Interviewer: The target is a histidine-containing phosphotransfer protein from Fabaceae: MAEDKDALNKQLLDVIFCMKQEGMVDDHFIYVYSLRENTEDPFFLVALIPEFCSQAREVINQLTHALNNPLLVSCDTMKEYVYKVKGSALSLGASRMAQAFSHFQCAIDNASQEQCIIALNQAKHEFTSLEEKLHVIVQGYNVPEIQKANLCLLM

The starting binder is a nanobody, numbered sequentially rather than by antibody convention: QVQLVESGGGVVQTGDSLMLSCTVSGHINNGFARGWFRQTPRKQREFVAAISSSGGSTIYGNSVKGRFTVSRDNAKNMVYLRMNSLKPEDTAVYFCAVALALGPGITKPSLYPYWGQGTQVTVSS

Here is the predicted structure of the unmutated complex.
Amino acid sequence: MAEDKDALNKQLLDVIFCMKQEGMVDDHFIYVYSLRENTEDPFFLVALIPEFCSQAREVINQLTHALNNPLLVSCDTMKEYVYKVKGSALSLGASRMAQAFSHFQCAIDNASQEQCIIALNQAKHEFTSLEEKLHVIVQGYNVPEIQKANLCLLM
Amino acid sequence: QVQLVESGGGVVQTGDSLMLSCTVSGHINNGFARGWFRQTPRKQREFVAAISSSGGSTIYGNSVKGRFTVSRDNAKNMVYLRMNSLKPEDTAVYFCAVALALGPGITKPSLYPYWGQGTQVTVSS
Repeated sequence: MAEDKDALNKQLLDVIFCMKQEGMVDDHFIYVYSLRENTEDPFFLVALIPEFCSQAREVINQLTHALNNPLLVSCDTMKEYVYKVKGSALSLGASRMAQAFSHFQCAIDNASQEQCIIALNQAKHEFTSLEEKLHVIVQGYNVPEIQKANLCLLM
Repeated sequence: QVQLVESGGGVVQTGDSLMLSCTVSGHINNGFARGWFRQTPRKQREFVAAISSSGGSTIYGNSVKGRFTVSRDNAKNMVYLRMNSLKPEDTAVYFCAVALALGPGITKPSLYPYWGQGTQVTVSS
């Protein structure tokens, strides 16, 4: 029971170590993660991550539609969507995803449909890779074996 | 896989100085903070010092502040602990460790994913 908690903590640290080593996240993300150790609200990260992922997915869907329907969505409207998702990524410390959306913004400024499609596909890939890792972190907060460890100590 | 190895431990007299080194094997970039802990028998690991990834910021445990200095050489992927004015109370196994970053909870062992095997320091009276 105590060993299960220690093993889960090691697993979470390994995931975060790899995310930082690859450049997927920066030290702001580490700060956000460490808040679970220094606050009385362990649900802060559990609530933050799903909202971030939902927002990012919606923006990516809107950008995909805009590229497929250029007469319906202006460049200025697309730039607003990019600014929103880039700001969210930076606020989480997801620096590689933010950089991918900066490249997409540059493609919009160059008025190149081909560059926009390529850059958006890369930004989608960065989001999907990040989402997979964030899901592991959220599941770590919700593992029932941690709760059982406390009960076992009382017996 | 990341492995850390401490060196430089030994037996010294009260008042002596000693420098510990920590090497790393495996792939790890320079973006991680490093820490030093120590442990005596029957006690939990005690925080000694930590240093930011750049080397620009350091934090010390109260019992060693002013006597110990942590430093790093990123070109050699090395971290050092210089221990001056050693006391018998400094006798312990010293561990280096990798932290995700210098920040909240740096003094807690649970925030360090990788640890060395430790090196013994013994300070005779």

Where do they meet?

Designer: On the target's helices. Its Phe17 is surrounded by the binder's framework Val2, CDR1 Ile28 and Phe32, and CDR3 Leu100 and Tyr114, while its Asn9, Lys10, Asp14, Lys20 and Gln21 make hydrogen bonds. All structures and outcomes here are computed, not measured.

Interviewer: Each step is compared with the baseline, the best design so far. What do I28F and F32M do?

Designer: By the model, they make binding far less likely. Both original residues lie against target Phe17, and the variant has no reliable placement. Both replacements are hydrophobic, so shape may matter too.

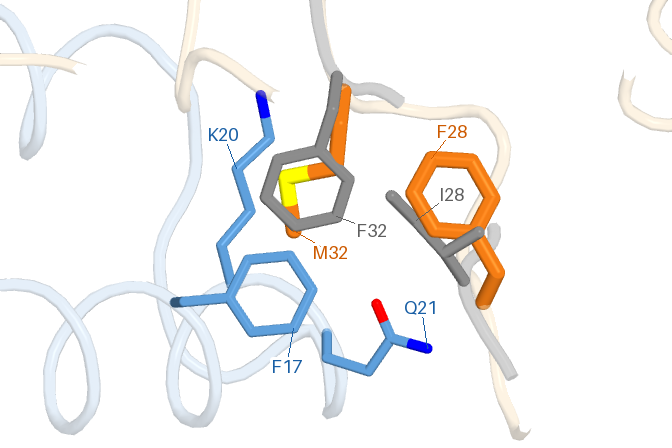
I28F and F32M near target Phe17, Lys20 and Gln21, with old side chains gray, new ones orange and target residues blue. Only one of the repeated predictions is pictured each time, with dashes for its possible hydrogen bonds; some don't hold up in repeat predictions, and the text doesn't count them.

Interviewer: And A101F with P104E, in CDR3?

Designer: That variant is predicted to be far less likely to bind. Ala101 originally meets target Ile30, and Pro104 target Tyr31. Added bulk or charge might disrupt the loop's fit, but the new contacts are unresolved.

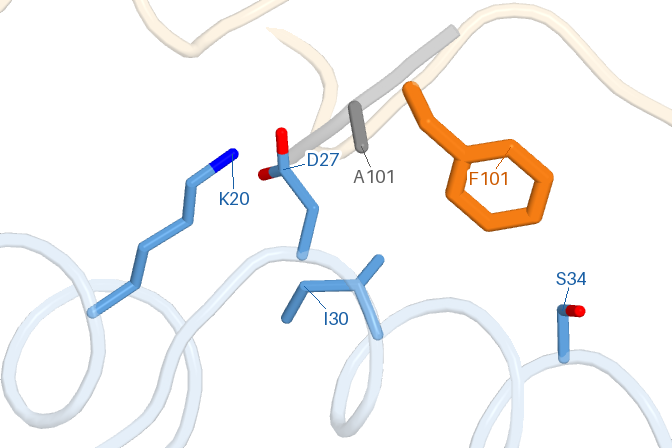
A101F near target Lys20, Asp27, Ile30 and Ser34.

Interviewer: What about P104A and Y114H?

Designer: Less likely to bind, by the model. Alanine loses the contact with target Tyr31, while histidine still meets target Phe17 but drops the hydrogen bond to Asp14. Either change could be responsible.

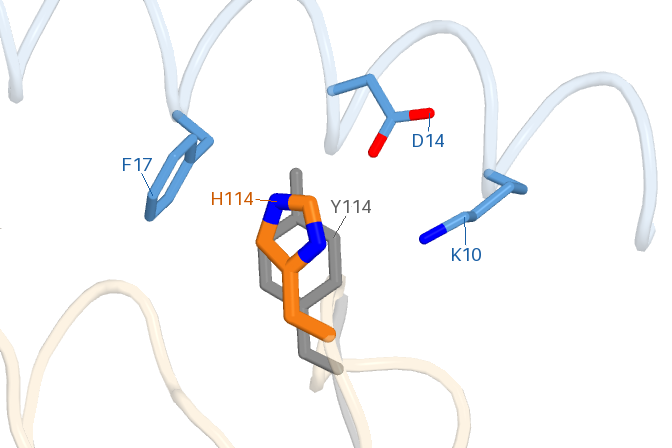
Y114H near target Lys10, Asp14 and Phe17.

Interviewer: How do P104T and L111Y fare?

Designer: Predicted binding becomes much less likely. Threonine removes the rigid proline beside target Tyr31, and tyrosine enlarges a residue that only grazes target Leu13 and Glu37. No dependable arrangement emerges to separate their effects.

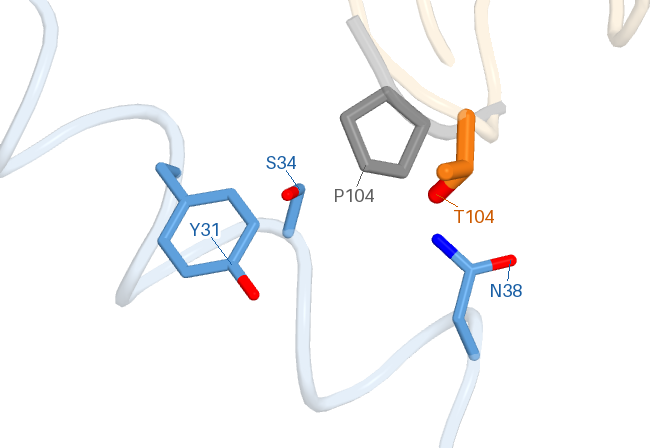
P104T laid onto the baseline's pose, near target Tyr31, Ser34 and Asn38.

Interviewer: What happens with K108N and Y114F?

Designer: The model finds this about as likely to bind, so the baseline stays. Phenylalanine keeps target Phe17 but lacks the hydroxyl that bonds to Asp14. Asn108, in CDR3, hydrogen-bonds to target Glu37, which lysine hardly reaches. The gain may offset the loss, or both may matter little.

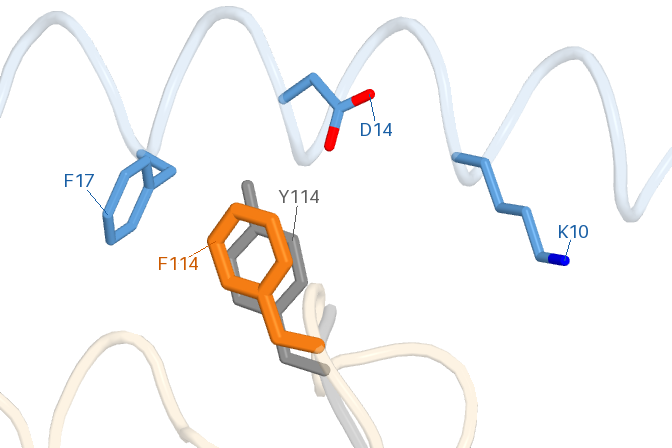
Y114F near target Lys10, Asp14 and Phe17.

Interviewer: And N29T in CDR1 with S110H in CDR3?

Designer: The nanobody is less likely to bind, by the model. Thr29 keeps its own backbone bond to target Gln21 but loses asparagine's bond to that residue's backbone. His110 retains the backbone bond to target Asn9 and adds a hydrogen bond to Glu37, which apparently does not compensate.

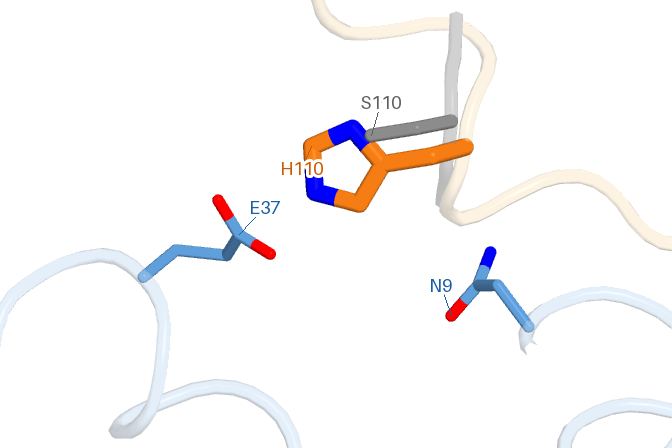
S110H near target Asn9 and Glu37.

Interviewer: What do I28L and F32Y give?

Designer: A design far less likely to bind, according to the model, with no trustworthy placement. These changes only move a branch and add a hydroxyl, which suggests a close original fit around target Phe17.

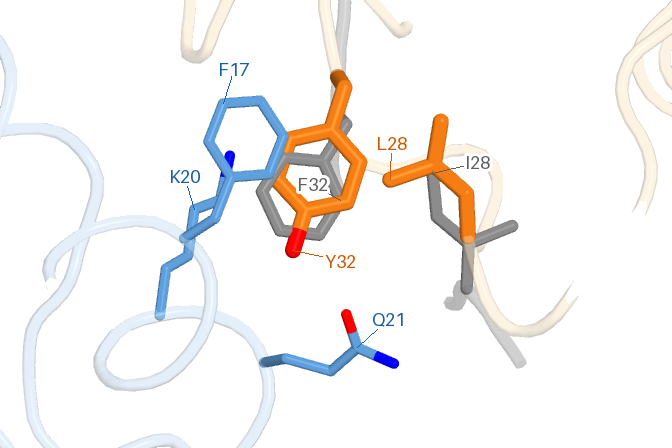
I28L and F32Y near target Phe17, Lys20 and Gln21.

Interviewer: How about G105S with Y114I?

Designer: The predicted chance of binding is essentially unchanged, and neither is kept. CDR3 position 105 shifts its faint contact from target Asn38 to Glu37. Ile114 meets target Phe17 without bonding to Asp14, while binder Val2 and Pro104 lose their contacts. A hydrophobic side chain may therefore suffice at 114.

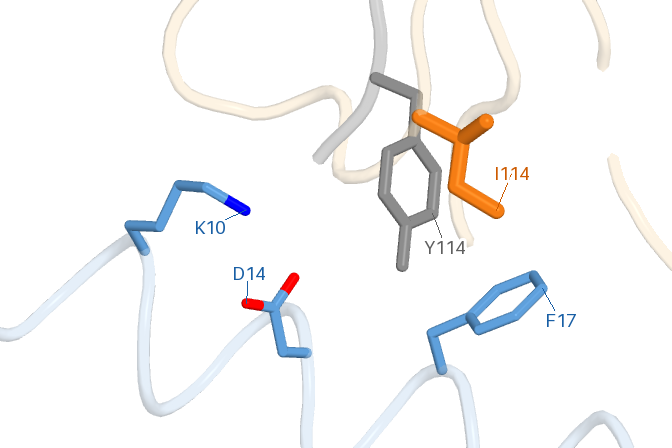
Y114I near target Lys10, Asp14 and Phe17.

Interviewer: And F32T with L111E?

Designer: Much less likely to bind, the model says. Threonine removes the ring resting on target Phe17, Lys20 and Gln21, and glutamate could be repelled by target Glu37. Both explanations are inferences, since the variant's position is uncertain.

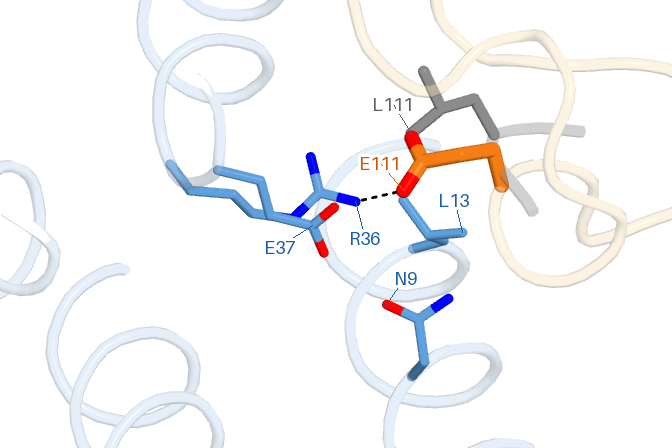
L111E near target Asn9, Leu13, Arg36 and Glu37.

Interviewer: What comes of H27L in CDR1 and P113M in CDR3?

Designer: The modelled likelihood of binding falls sharply. Originally, His27 bonds through its backbone to target Gln21, and Pro113 to target Lys10 while leaning on Leu13. Proline may hold the loop in shape, though no reliable new complex confirms this.

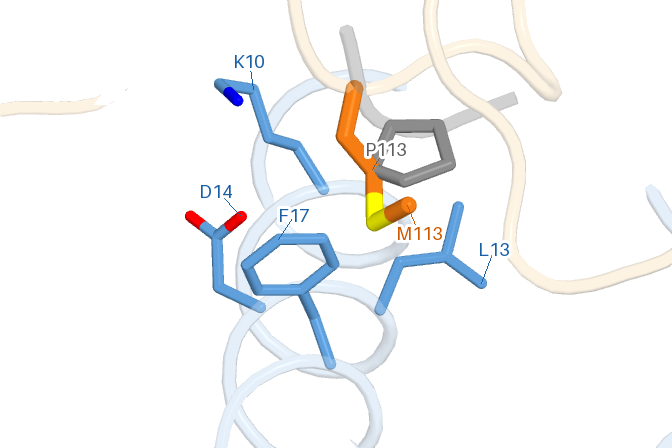
P113M near target Lys10, Leu13, Asp14 and Phe17.

Interviewer: What about the neighboring changes L111I and Y112D?

Designer: Together they leave it far less likely to bind, by the model, and without a settled placement. Both original residues only brush target Leu13, so contacts explain little. Swapping an aromatic ring for a charge might disturb CDR3 itself.

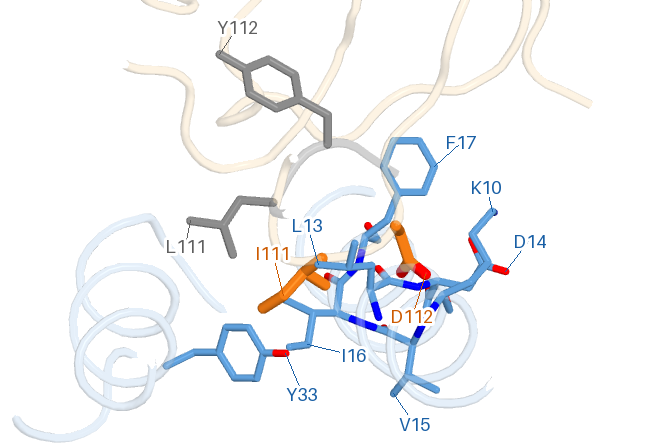
L111I and Y112D laid onto the baseline's pose, near target Lys10, Leu13, Asp14 and Tyr33.

Interviewer: And a step with N29D and S110G?

Designer: Binding is predicted to be far less likely. Aspartate lacks the amide that can donate a hydrogen bond to target Gln21's backbone, and glycine may loosen the stretch bonded to target Asn9. The resulting contacts cannot be assigned.

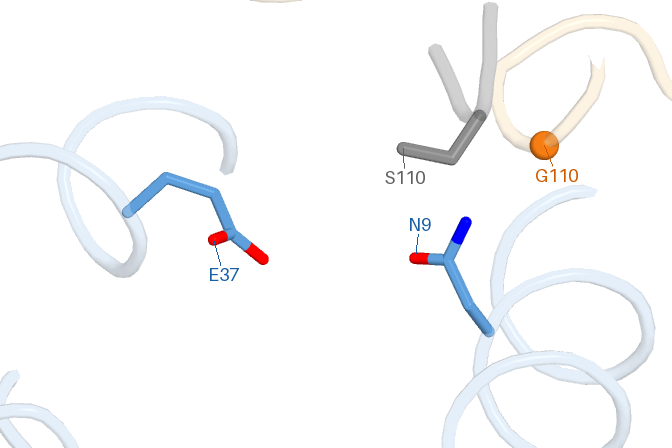
S110G near target Asn9 and Glu37.

Interviewer: How do F32L and L100I do?

Designer: The model rates this pair far less likely to bind and cannot place it convincingly. Phe32 and Leu100 both meet target Phe17, with Leu100 also reaching target Ile16 and Ile30. Losing the ring or moving the branch may spoil that fit.

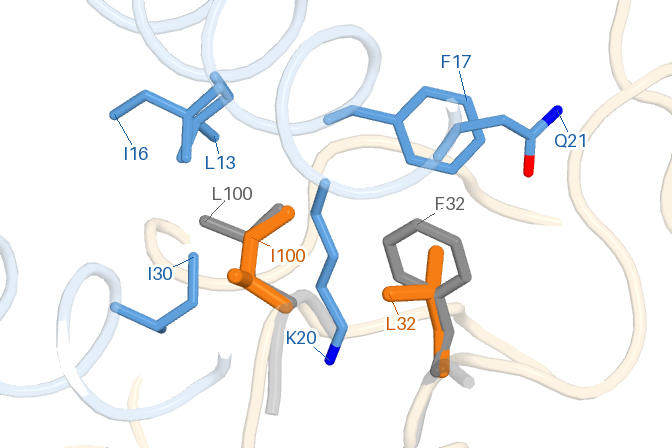
F32L and L100I laid onto the baseline's pose, near target Ile16, Phe17, Lys20 and Ile30.

Interviewer: What about L102F and L111M?

Designer: This design is more likely to bind, by the model, and becomes the baseline. Where leucine grazes target Leu13 and Glu37, Met111 settles against target Ser34, and binder Leu100 gains contact with target Tyr33. Flexible, unbranched methionine may follow this helix better. Position 102, also in CDR3, has no consistent target contact before or after, but could contribute through loop shape.

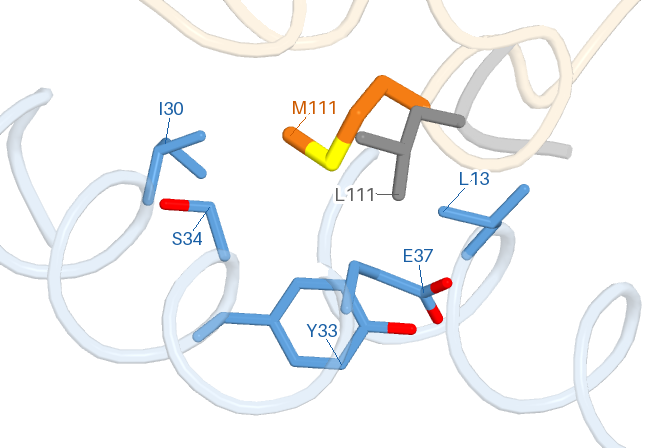
L111M near target Leu13, Ile30, Tyr33, Ser34 and Glu37.

Interviewer: On that baseline, what do V98I and A99G do?

Designer: They make binding more likely in the prediction, and both carry forward. In CDR3, position 98 still only skims target Phe17, and 99 still makes no lasting contact. Elsewhere, His27 gains a hydrogen bond to target Gln21, and Met111 reaches target Tyr33. The benefit looks indirect, perhaps from how the loops sit.

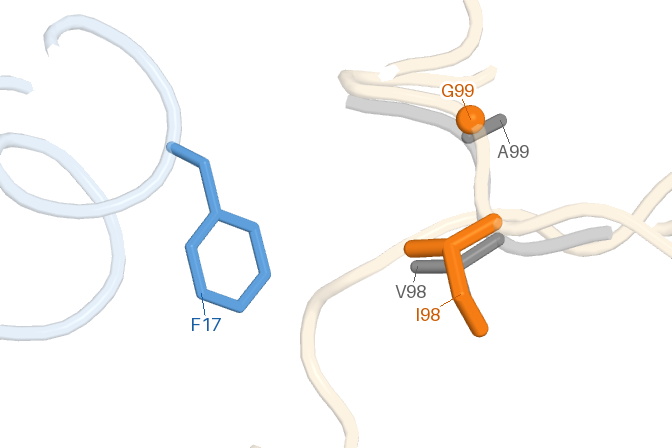
V98I and A99G near target Phe17.

Interviewer: And G31A in CDR1 with Y114E?

Designer: Less likely to bind than the baseline, by the model. Ala31 keeps the backbone bond to target Lys20. Glu114 still meets target Phe17, but replaces the bond to Asp14 with a nearby like charge, probably repulsive. Binder Asn29 gains a bond to target Lys20's backbone, while Val2 loses its contact and His27 part of its hold on target Gln21.

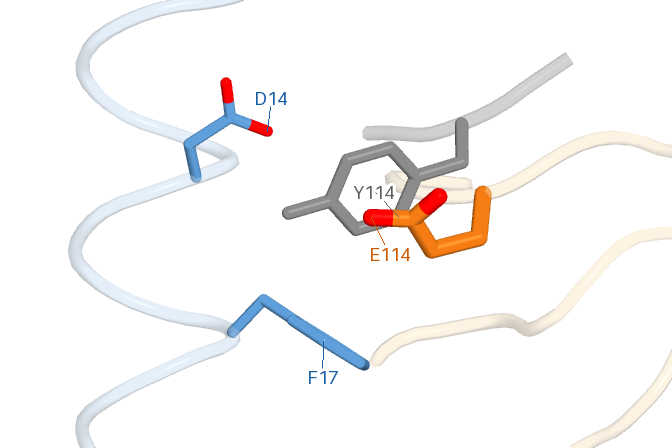
Y114E near target Asp14 and Phe17.

Interviewer: What follows from I28A and F32N?

Designer: The computed chance of binding drops steeply. Ala28 leaves target Phe17 and scarcely reaches Gln21, while Asn32 keeps Phe17 but loses Lys20 and Gln21. Binder Val2 also loses its contact, and Asn29 its bonds to target Gln21. The larger hydrophobic residues may position CDR1 for those bonds.

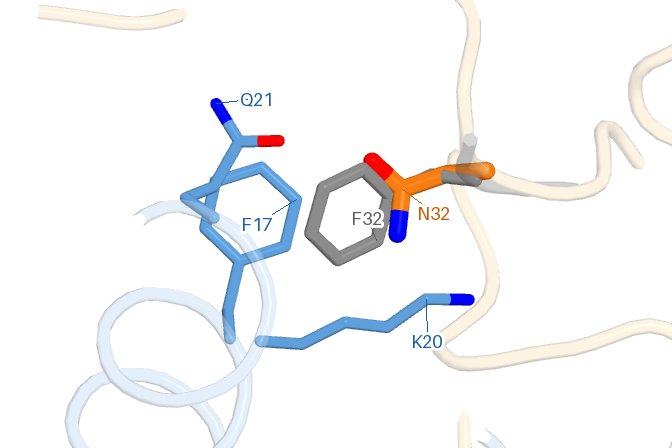
F32N near target Phe17, Lys20 and Gln21.

Interviewer: And L100F with P113L?

Designer: By the model, it is far less likely to bind. In the baseline, both positions touch target Leu13 and Phe17, and Leu100 also meets target Ile16, Ile30 and Tyr33. Larger side chains may crowd this surface, although no credible new arrangement shows it.

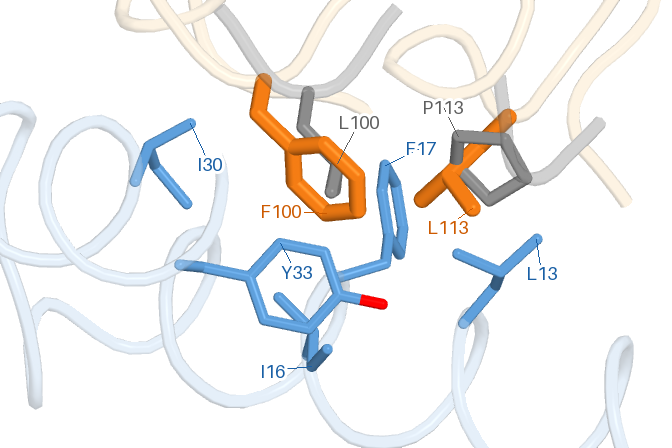
L100F and P113L near target Leu13, Ile16, Phe17, Ile30 and Tyr33.

Interviewer: Which design is best overall?

Designer: The one carrying V98I, A99G, L102F and L111M. It is predicted to be far more likely to bind than the start, with moderate confidence in its interface.

Its sequence is: QVQLVESGGGVVQTGDSLMLSCTVSGHINNGFARGWFRQTPRKQREFVAAISSSGGSTIYGNSVKGRFTVSRDNAKNMVYLRMNSLKPEDTAVYFCAIGLAFGPGITKPSMYPYWGQGTQVTVSS

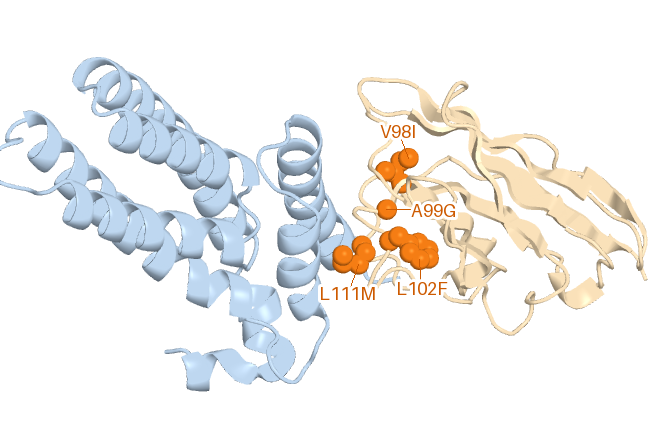
The final complex, with the target pale blue, the binder pale orange and the changed side chains as orange spheres.

Interviewer: What does this target want from a binder?

Designer: The predictions favor a closely fitted hydrophobic cluster around target Phe17, built from binder Ile28, Phe32, Leu100 and Pro113. Beside it, binder His27, Asn29 and Gly31 hydrogen-bond to target Gln21 or Lys20, often through the backbone. Position 114 appears to accept tyrosine, phenylalanine or isoleucine. Toward target Ile30, Tyr31, Tyr33 and Ser34, the favored binder offers small Ala101, rigid Pro104 and flexible Met111, with Ile98, Gly99 and Phe102 possibly shaping the loop.

Because the changes come in pairs, individual preferences remain inferences. Still, the predictions argue against reshaping the central cluster, even conservatively, replacing its neighboring prolines, or putting acidic side chains beside target Asp14 and Glu37.